The target was an HTH arsR-type domain-containing protein from Candidatus Marsarchaeota group 1.

Target sequence: MFGETQREILGVLSQEQERRILLYLVERSSCTQKELVKYTGVSASTINSHMKRLIDARLVNAKREAQFVRYELAVEKERVLKLLIIQEFGKGLQKLYPK

Starting binder sequence: SEEEAEMAKEIVKEVESQLDFMKKLSSEEGQEIFSDVYDFAKEFIDFIEELLRKYKDDDDDDDEEEEERLEKKAEKLEKKLQKLEDDVFEDLNN

Computed backbone of the complex, before any changes:
Amino acid sequence: MFGETQREILGVLSQEQERRILLYLVERSSCTQKELVKYTGVSASTINSHMKRLIDARLVNAKREAQFVRYELAVEKERVLKLLIIQEFGKGLQKLYPK
Amino acid sequence: SEEEAEMAKEIVKEVESQLDFMKKLSSEEGQEIFSDVYDFAKEFIDFIEELLRKYKDDDDDDDEEEEERLEKKAEKLEKKLQKLEDDVFEDLNN
């Protein structure tokens, strides 16, 4: 169970749009699908796919509000930030010393 | 080469931008969570600056010793980075 969750988290953190969405939530605490469409510039259906992956990774929770869904972080923002910077270090090392 | 130097500069800029963002968005209590990240970041940036000096001054190939040293240093950084990642996942699961 732990290993599967870790693998899912690393998988979503390798994706540019998921990282952008996570940083948006760190800054804003919560958001709607409409706000994410405006922010990212991609379709609502694409946002749903990204959010599903983030929810499956247990990084994001969804709350139903009447006719809309509101998303928020499922973990402390500081841990999200830590994961994101660790990914940046890894990307930097990979670019400089590819295996 | 000049391409490698530009890539290294962009990596540092991106890392520094994210560190600044992390500092702005976290609480004072959250700063303790980042102490190991800040320690690693200093080591990482120092390493990149070593590479930048090599890339700018790079006119030779008698530096096989230095290249091997730098490669080993990169390997050590990768291991430390893996530990940071492992520690975060341990914290997430308690």
């Amino acid at each position: 169970m732990f290993g599967e969750t870790q693998r899912e988290i690393l998988g979503v953190l390798s994706q540019e749009q998921e990282r952008r969405i996570l940083l948006y939530l760190v800054e804003r605490s919560s958001c709607t699908q409409k706000e994410l469409v405006k922010y990212t510039g991609v379709s609502a259906s694409t946002i749903n796919s990204h959010m599903k992956r983030l929810i499956d990774a247990r990084l994001v929770n969804a709350k139903r509000e009447a006719q809309f869904v509101r998303y928020e972080l499922a973990v402390e923002k500081e841990r999200v930030l830590k994961l994101l910077i660790i990914q940046e270090f890894g990307k930097g090392l990979q670019k400089l010393y590819p295996k | 080469s000049e391409e490698e130097a530009e890539m290294a500069k962009e990596i540092v800029k991106e890392v520094e931008s994210q560190l600044d963002f992390m500092k702005k968005l976290s609480s004072e209590e959250g700063q303790e969570i980042f102490s190991d990240v800040y320690d690693f970041a200093k080591e990482f940036i120092d390493f990149i600056e070593e590479l930048l000096r090599k890339y700018k001054d790079d006119d030779d190939d008698d530096d096989e010793e230095e290249e091997e040293r730098l490669e080993k240093k990169a390997e050590k950084l990768e291991k430390k980075l893996q530990k940071l990642e492992d520690d975060v996942f341990e914290d997430l699961n308690n």

Every structure and binding outcome here was predicted by computation, and none was measured.

## Variant 1: positions 37 and 77

Mutating the binder's valine 37 to leucine and leucine 77 to histidine improved predicted binding. Leu37 kept valine's contacts with target Lys82, Ile85 and Phe89 and also reached Ile86, while His77 largely let go of target Leu93. Fuller hydrophobic packing at 37 was a plausible cause, though neither mutation was tried alone. This variant became the template.

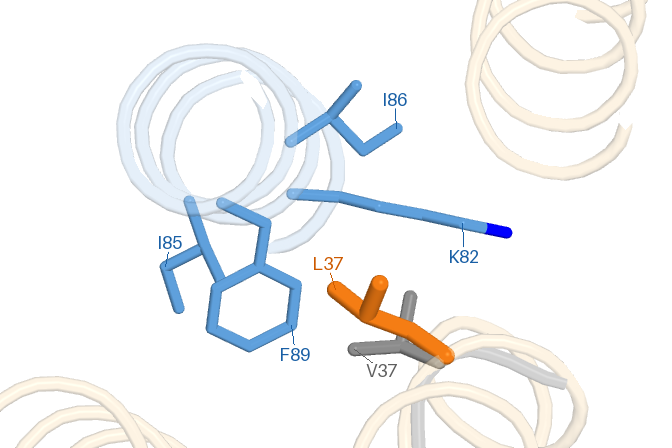
Valine 37 to leucine beside target Lys82, Ile85, Ile86 and Phe89, with the old side chain gray, the new one orange and target residues blue. In every panel, a dashed line is a polar contact in that particular model; a bond that most other predictions lack is treated as absent in the text.

## Variant 2: position 89

The phenylalanine 89 to methionine variant probably bound the target about as well as the template, which stayed in place. Methionine covered the same target residues, Gln6, Ile9, Leu10 and Leu83, suggesting that this patch did not require an aromatic ring.

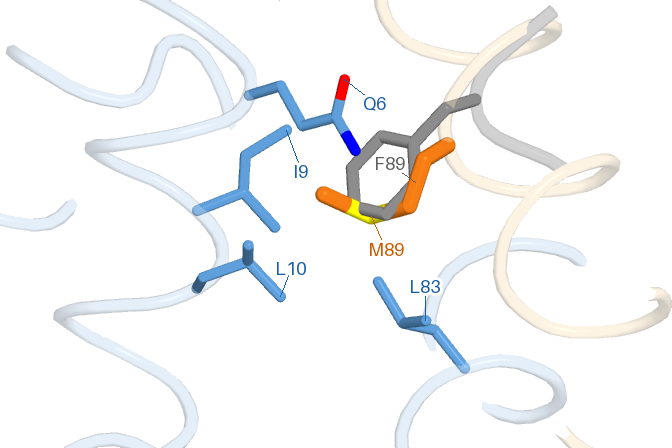
Phenylalanine 89 to methionine, with target Gln6, Ile9, Leu10 and Leu83.

## Variant 3: positions 37 and 70

With leucine 37 mutated to lysine and leucine 70 to alanine, predicted binding was severely impaired. Lys37 gave up leucine's hydrophobic packing and put a positive charge near target Lys82, and the binder shifted. Position 70 only grazed target Tyr97 either way, so the lysine was the likelier culprit. Both mutations were dropped.

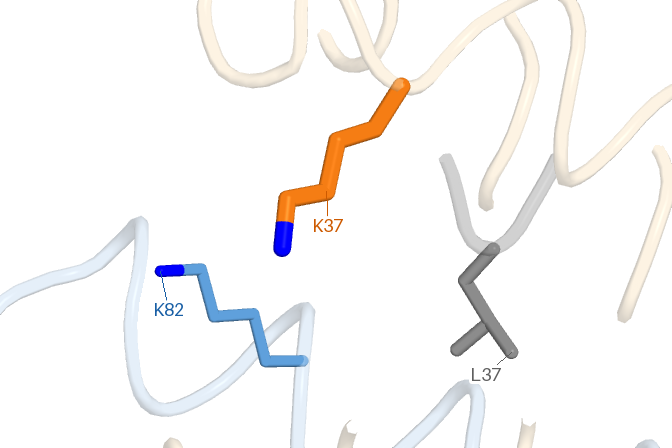
Leucine 37 to lysine near target Lys82, with the old binder laid onto the new pose.

## Variant 4: positions 67 and 78

Changing glutamate 67 to aspartate and glutamate 78 to serine weakened modelled binding, and the template was kept. The binder's Glu78 had packed against target Leu93 and formed a salt bridge with Lys99. Short, neutral serine lost the bridge and most of the packing, which may have mattered more than position 67 losing its faint touch on target Tyr97.

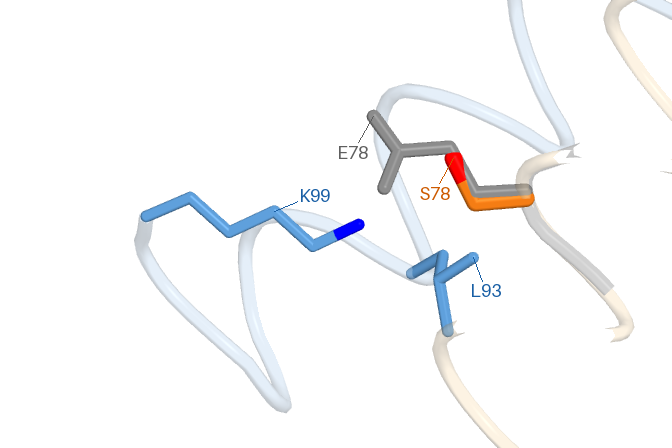
Glutamate 78 to serine, with target Leu93 and Lys99.

## Variant 5: positions 27 and 70

The variant with serine 27 to methionine and leucine 70 to valine probably bound far worse, and was discarded. Ser27, in a binder loop, had only brushed target Glu78, and methionine found no steady partner. Position 70 stayed at the fringe of target Tyr97. Some packing was lost elsewhere, but these marginal contacts did not explain so large a drop.

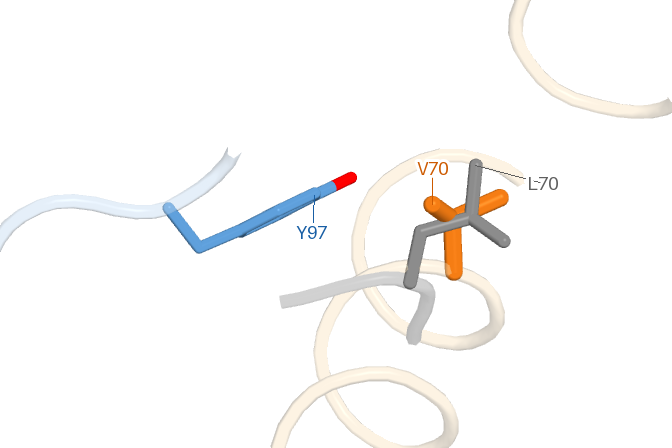
Leucine 70 to valine, with target Tyr97.

## Variant 6: positions 7 and 85

Under methionine 7 to leucine and glutamate 85 to phenylalanine, predicted binding was impaired. Leu7 still lay against target Lys95 and Leu96. Glu85 had packed on target Leu10, and Phe85 spread to Gln6, Leu13, Leu83 and Ile86 as well. Yet the binder's Ile11, Gln18 and Ile48 lost contacts, possibly offsetting that gain. The template stood.

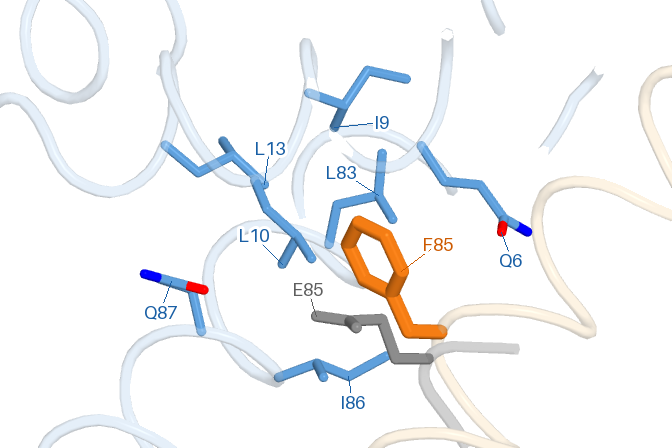
Glutamate 85 to phenylalanine among target Gln6, Ile9, Leu10, Leu13, Leu83, Ile86 and Gln87.

## Variant 7: positions 22, 25, 34 and 92

Mutating methionine 22 and leucine 25 to tyrosine, phenylalanine 34 to asparagine and leucine 92 to glutamate badly compromised predicted binding. The tyrosines added contacts, including a hydrogen bond from Tyr22 to target Glu78. However, Asn34 lost the ring's packing on target Glu78 and Leu81, and Glu92 left target Val75 and scarcely met Arg79. Losing those hydrophobic side chains probably outweighed the additions, and none of the mutations was kept.

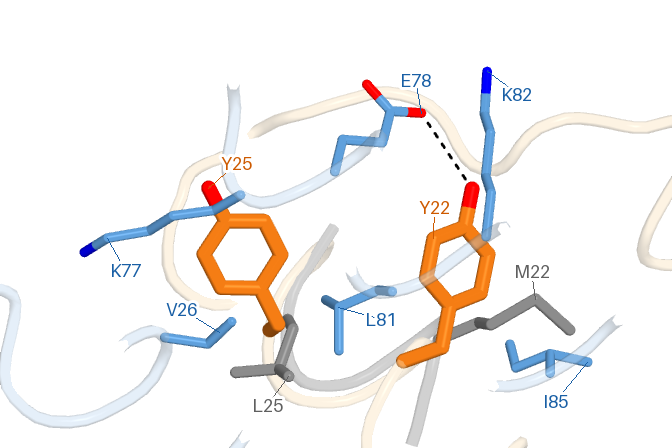
Leucine 25 and methionine 22 to tyrosine, with target Val26, Lys77, Glu78, Leu81, Lys82 and Ile85.

## Variant 8: position 88

The valine 88 to phenylalanine variant was expected to bind about equally well. The ring stayed on target Leu83 and traded Lys82 for Arg79, while the binder's Asp91 lost its salt bridge to that arginine. The extra bulk seemed to rearrange contacts without net benefit, so the template kept valine.

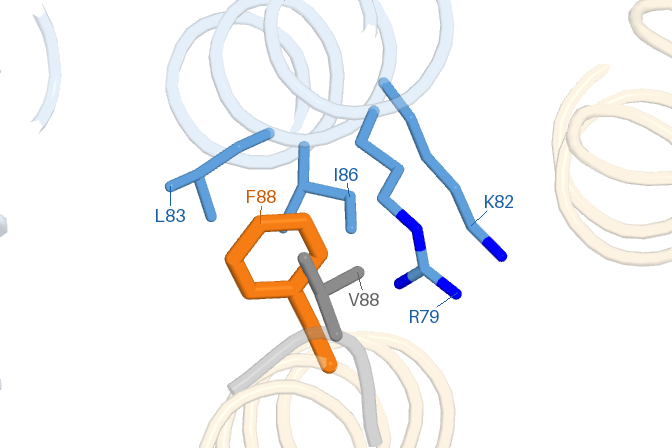
Valine 88 to phenylalanine, with target Arg79, Lys82, Leu83 and Ile86.

## Variant 9: position 89

With phenylalanine 89 mutated to leucine, predicted binding improved. Leu89 held on to target Gln6, Ile9 and Leu10, exchanged Leu83 for Phe2, and made a backbone hydrogen bond with Gln6. Since methionine had only matched phenylalanine, leucine's compact, branched shape may have suited this patch better than either. This became the template.

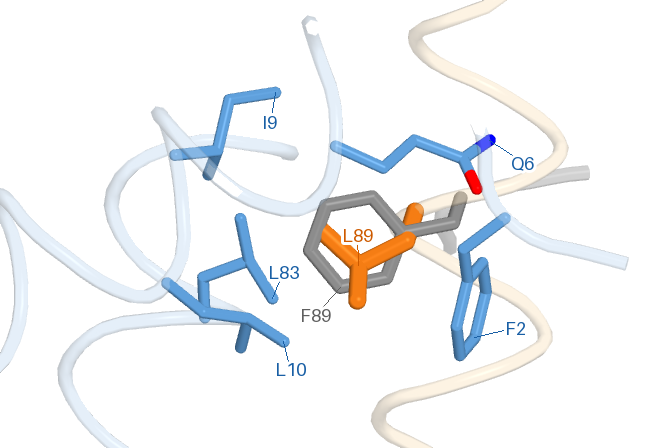
Phenylalanine 89 to leucine, with target Phe2, Gln6, Ile9, Leu10 and Leu83.

## Variant 10: positions 21, 40, 47 and 91

Changing phenylalanine 21 to valine, phenylalanine 40 to tryptophan, phenylalanine 47 to isoleucine and aspartate 91 to glutamine sharply reduced modelled binding. Val21 lost the ring's reach to target Leu23 and Glu27 and hardly met Leu81, while Ile47 fell away from target Tyr97. Trp40 stayed on target Phe89, and Gln91 replaced the salt bridge to target Arg79 with a hydrogen bond. The blame could not be apportioned, and the set was dropped.

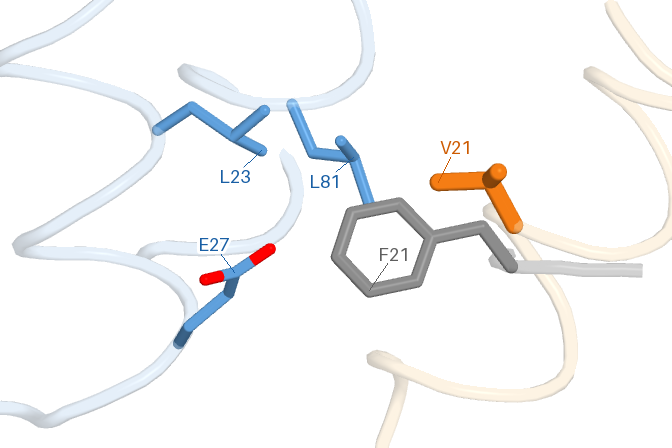
Phenylalanine 21 to valine, with target Leu23, Glu27 and Leu81.

## Variant 11: positions 44 and 90

The variant with phenylalanine 44 to tyrosine and glutamate 90 to alanine probably bound much like the template, which was retained. Tyr44 preserved the ring's packing on target Phe89 and Leu93 and added hydrogen bonds to their backbone. Position 90 remained barely within reach of target Gln6. A hydroxyl must shed water to bond at an interface, which may have cancelled the gain.

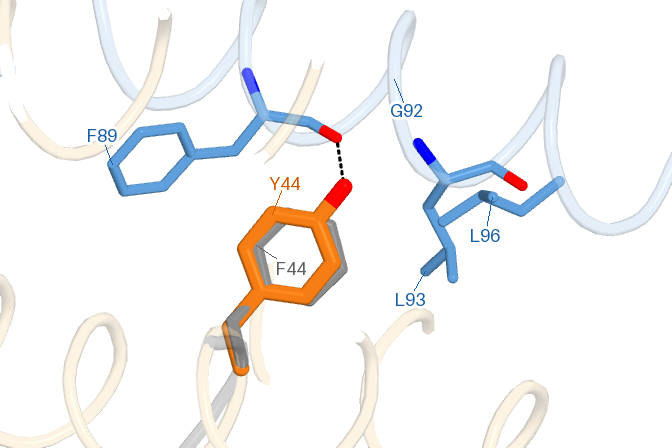
Phenylalanine 44 to tyrosine, with target Phe89, Gly92, Leu93 and Leu96.

## Variant 12: positions 37 and 47

Under leucine 37 to phenylalanine and phenylalanine 47 to alanine, predicted binding was greatly impaired. Phe37 kept target Lys82, Ile86 and Phe89 but lost Ile85, and Ala47 no longer reached target Tyr97. An ill-fitting ring at 37, a missing ring at 47, or both could have been responsible. Neither mutation went forward.

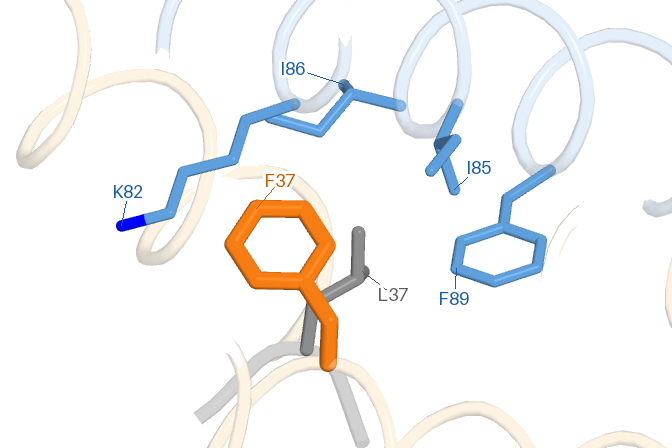
Leucine 37 to phenylalanine, with target Lys82, Ile85, Ile86 and Phe89.

## Variant 13: positions 40, 51, 74 and 88

Mutating phenylalanine 40 to methionine, leucine 51 to glutamine, alanine 74 to tyrosine and valine 88 to glutamine made predicted binding far worse, with no reliable placement of the binder. In the template, Phe40 met target Phe89, Leu51 met Leu96 and Tyr97, Ala74 met Tyr97, and Val88 met Lys82 and Leu83. Polar glutamines or a crowding tyrosine might have spoiled that packing, but there were no dependable new contacts to check. The variant was discarded.

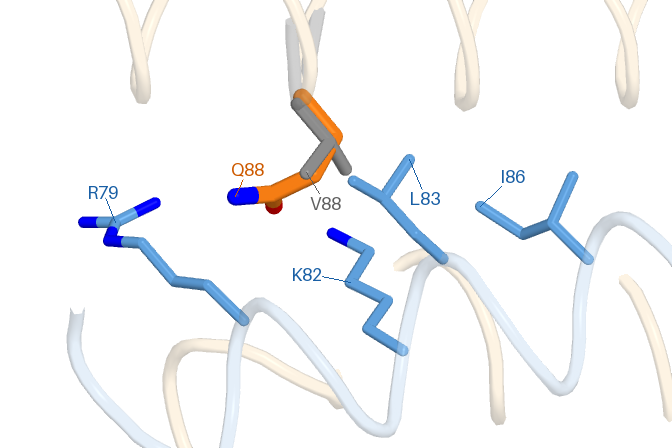
Valine 88 to glutamine, with target Arg79, Lys82, Leu83 and Ile86.

## Variant 14: position 84

The leucine 84 to methionine variant probably bound about equally well, leaving the template unchanged. Leucine had packed against target Ile86, whereas methionine only skimmed it, so this contact seemed to contribute little.

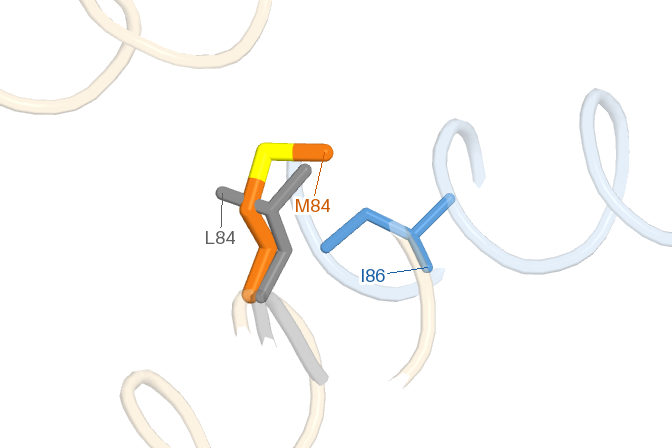
Leucine 84 to methionine, with target Ile86.

## Variant 15: positions 44, 85, 90 and 93

With phenylalanine 44 mutated to tyrosine, glutamate 85 to glutamine, glutamate 90 to alanine and asparagine 93 to phenylalanine, predicted binding improved. Tyr44 and Ala90 behaved as in variant 11, where they had brought no gain, pointing to the other mutations or to the combination. Gln85 swapped a hydrogen bond with target Gln87 for packing on Leu10. In the binder's tail, Asn93 had rested on target Gln6, whereas Phe93 lay against Thr5, Ile9, Arg58 and Val75, plausibly adding a hydrophobic anchor. This became the template.

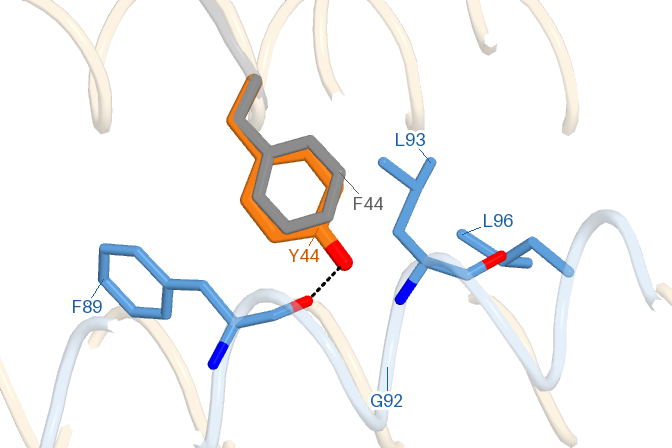
Phenylalanine 44 to tyrosine, with target Phe89, Gly92, Leu93 and Leu96.

## Variant 16: positions 7, 11, 15 and 84

Changing methionine 7 to phenylalanine, isoleucine 11 to valine, valine 15 to isoleucine and leucine 84 to methionine left modelled binding about the same. Phe7 still met target Lys95 and Leu96, and Ile15 still met target Phe89. Val11 kept target Leu96 but lost Gly92, and Met84 again loosened from target Ile86. These hydrophobic swaps appeared tolerable together but were not adopted.

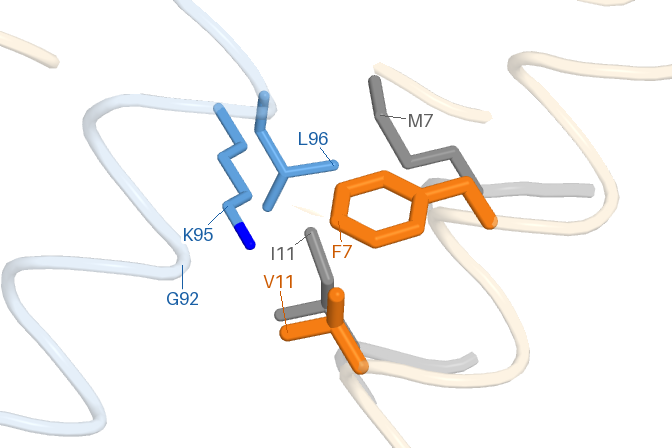
Methionine 7 to phenylalanine and isoleucine 11 to valine, with target Gly92, Lys95 and Leu96.

## Variant 17: positions 37 and 88

The variant with leucine 37 to isoleucine and valine 88 to proline probably bound far worse, and was set aside. Both residues kept their target partners: Lys82, Ile85, Ile86 and Phe89 for position 37, and Lys82 and Leu83 for position 88. Those contacts did not explain the drop, but proline lacks the backbone hydrogen a helix needs and may have strained the binder's third helix.

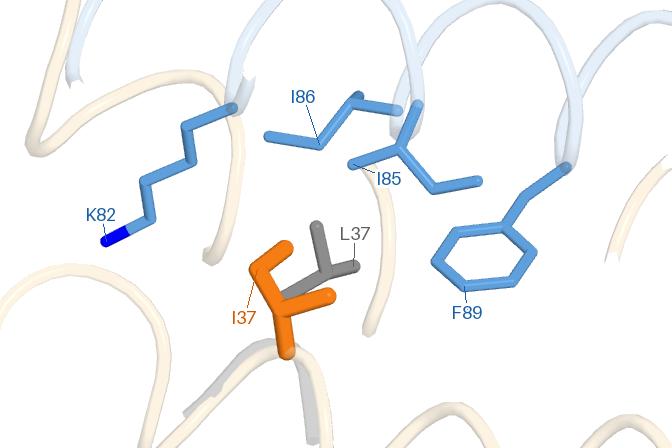
Leucine 37 to isoleucine, with target Lys82, Ile85, Ile86 and Phe89.

## Variant 18: positions 34, 47, 78 and 89

Under phenylalanine 34 to tyrosine, phenylalanine 47 to methionine, glutamate 78 to phenylalanine and leucine 89 to histidine, predicted binding was severely impaired, and no trustworthy complex emerged. The mutations removed the charge that paired with target Lys99 and the ring beside target Tyr97. They also put polar groups where the binder had packed against target Leu81, Ile9 and Leu10. Any of these could have contributed, and the template was kept.

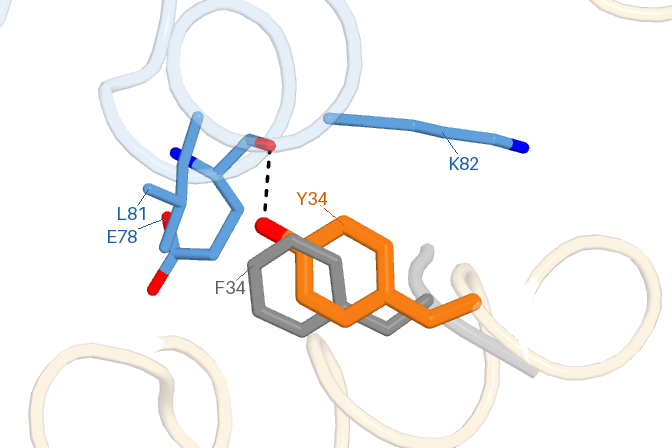
Phenylalanine 34 to tyrosine, with target Glu78, Leu81 and Lys82.

## The final design

Variant 15 was the best overall, with a confidently modelled interface and predicted binding far better than the start. It carried the new binder residues Leu37, Tyr44, His77, Gln85, Leu89, Ala90 and Phe93.

Final sequence: SEEEAEMAKEIVKEVESQLDFMKKLSSEEGQEIFSDLYDFAKEYIDFIEELLRKYKDDDDDDDEEEEERLEKKAEKHEKKLQKLQDDVLADLFN

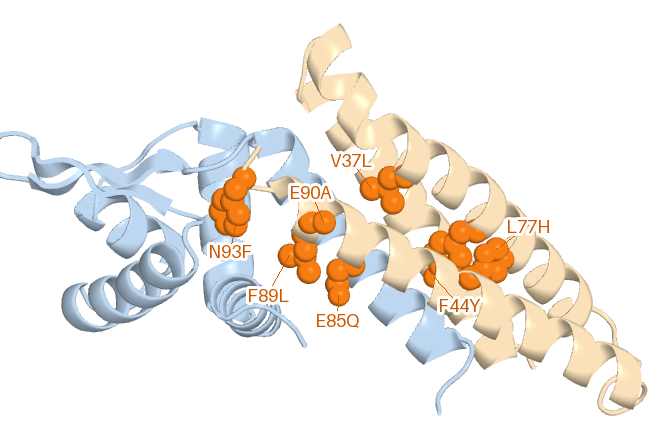
The final complex, with the target pale blue, the binder pale orange and side chains that differ from the start as orange spheres.

## What this target wants

The predictions favored broad hydrophobic coverage of the target's C-terminal helical stretch. Binder Leu37 sat against target Ile85, Ile86 and Phe89, flanked by aromatic rings at binder positions 34, 40 and 44. Binder Phe21 and Leu25 covered target Leu81, while Phe47 and Leu51 met target Tyr97. Around target Ile9, the models favored leucine at binder position 89, the only gain traced to a single mutation, and probably phenylalanine at 93. Acidic binder residues at 36 and 78 paired with target Lys82 and Lys99.

The predictions disfavored variants with lysine at binder position 37, proline at 88, polar replacements for hydrophobic contact residues, or the loss of rings at 21, 34 or 47. Each of those changes came with other mutations, so individual blame remained an inference. Extra bulk or hydrogen bonds did not reliably improve predicted binding, and hydrophobic side chains of the right shape appeared to matter more.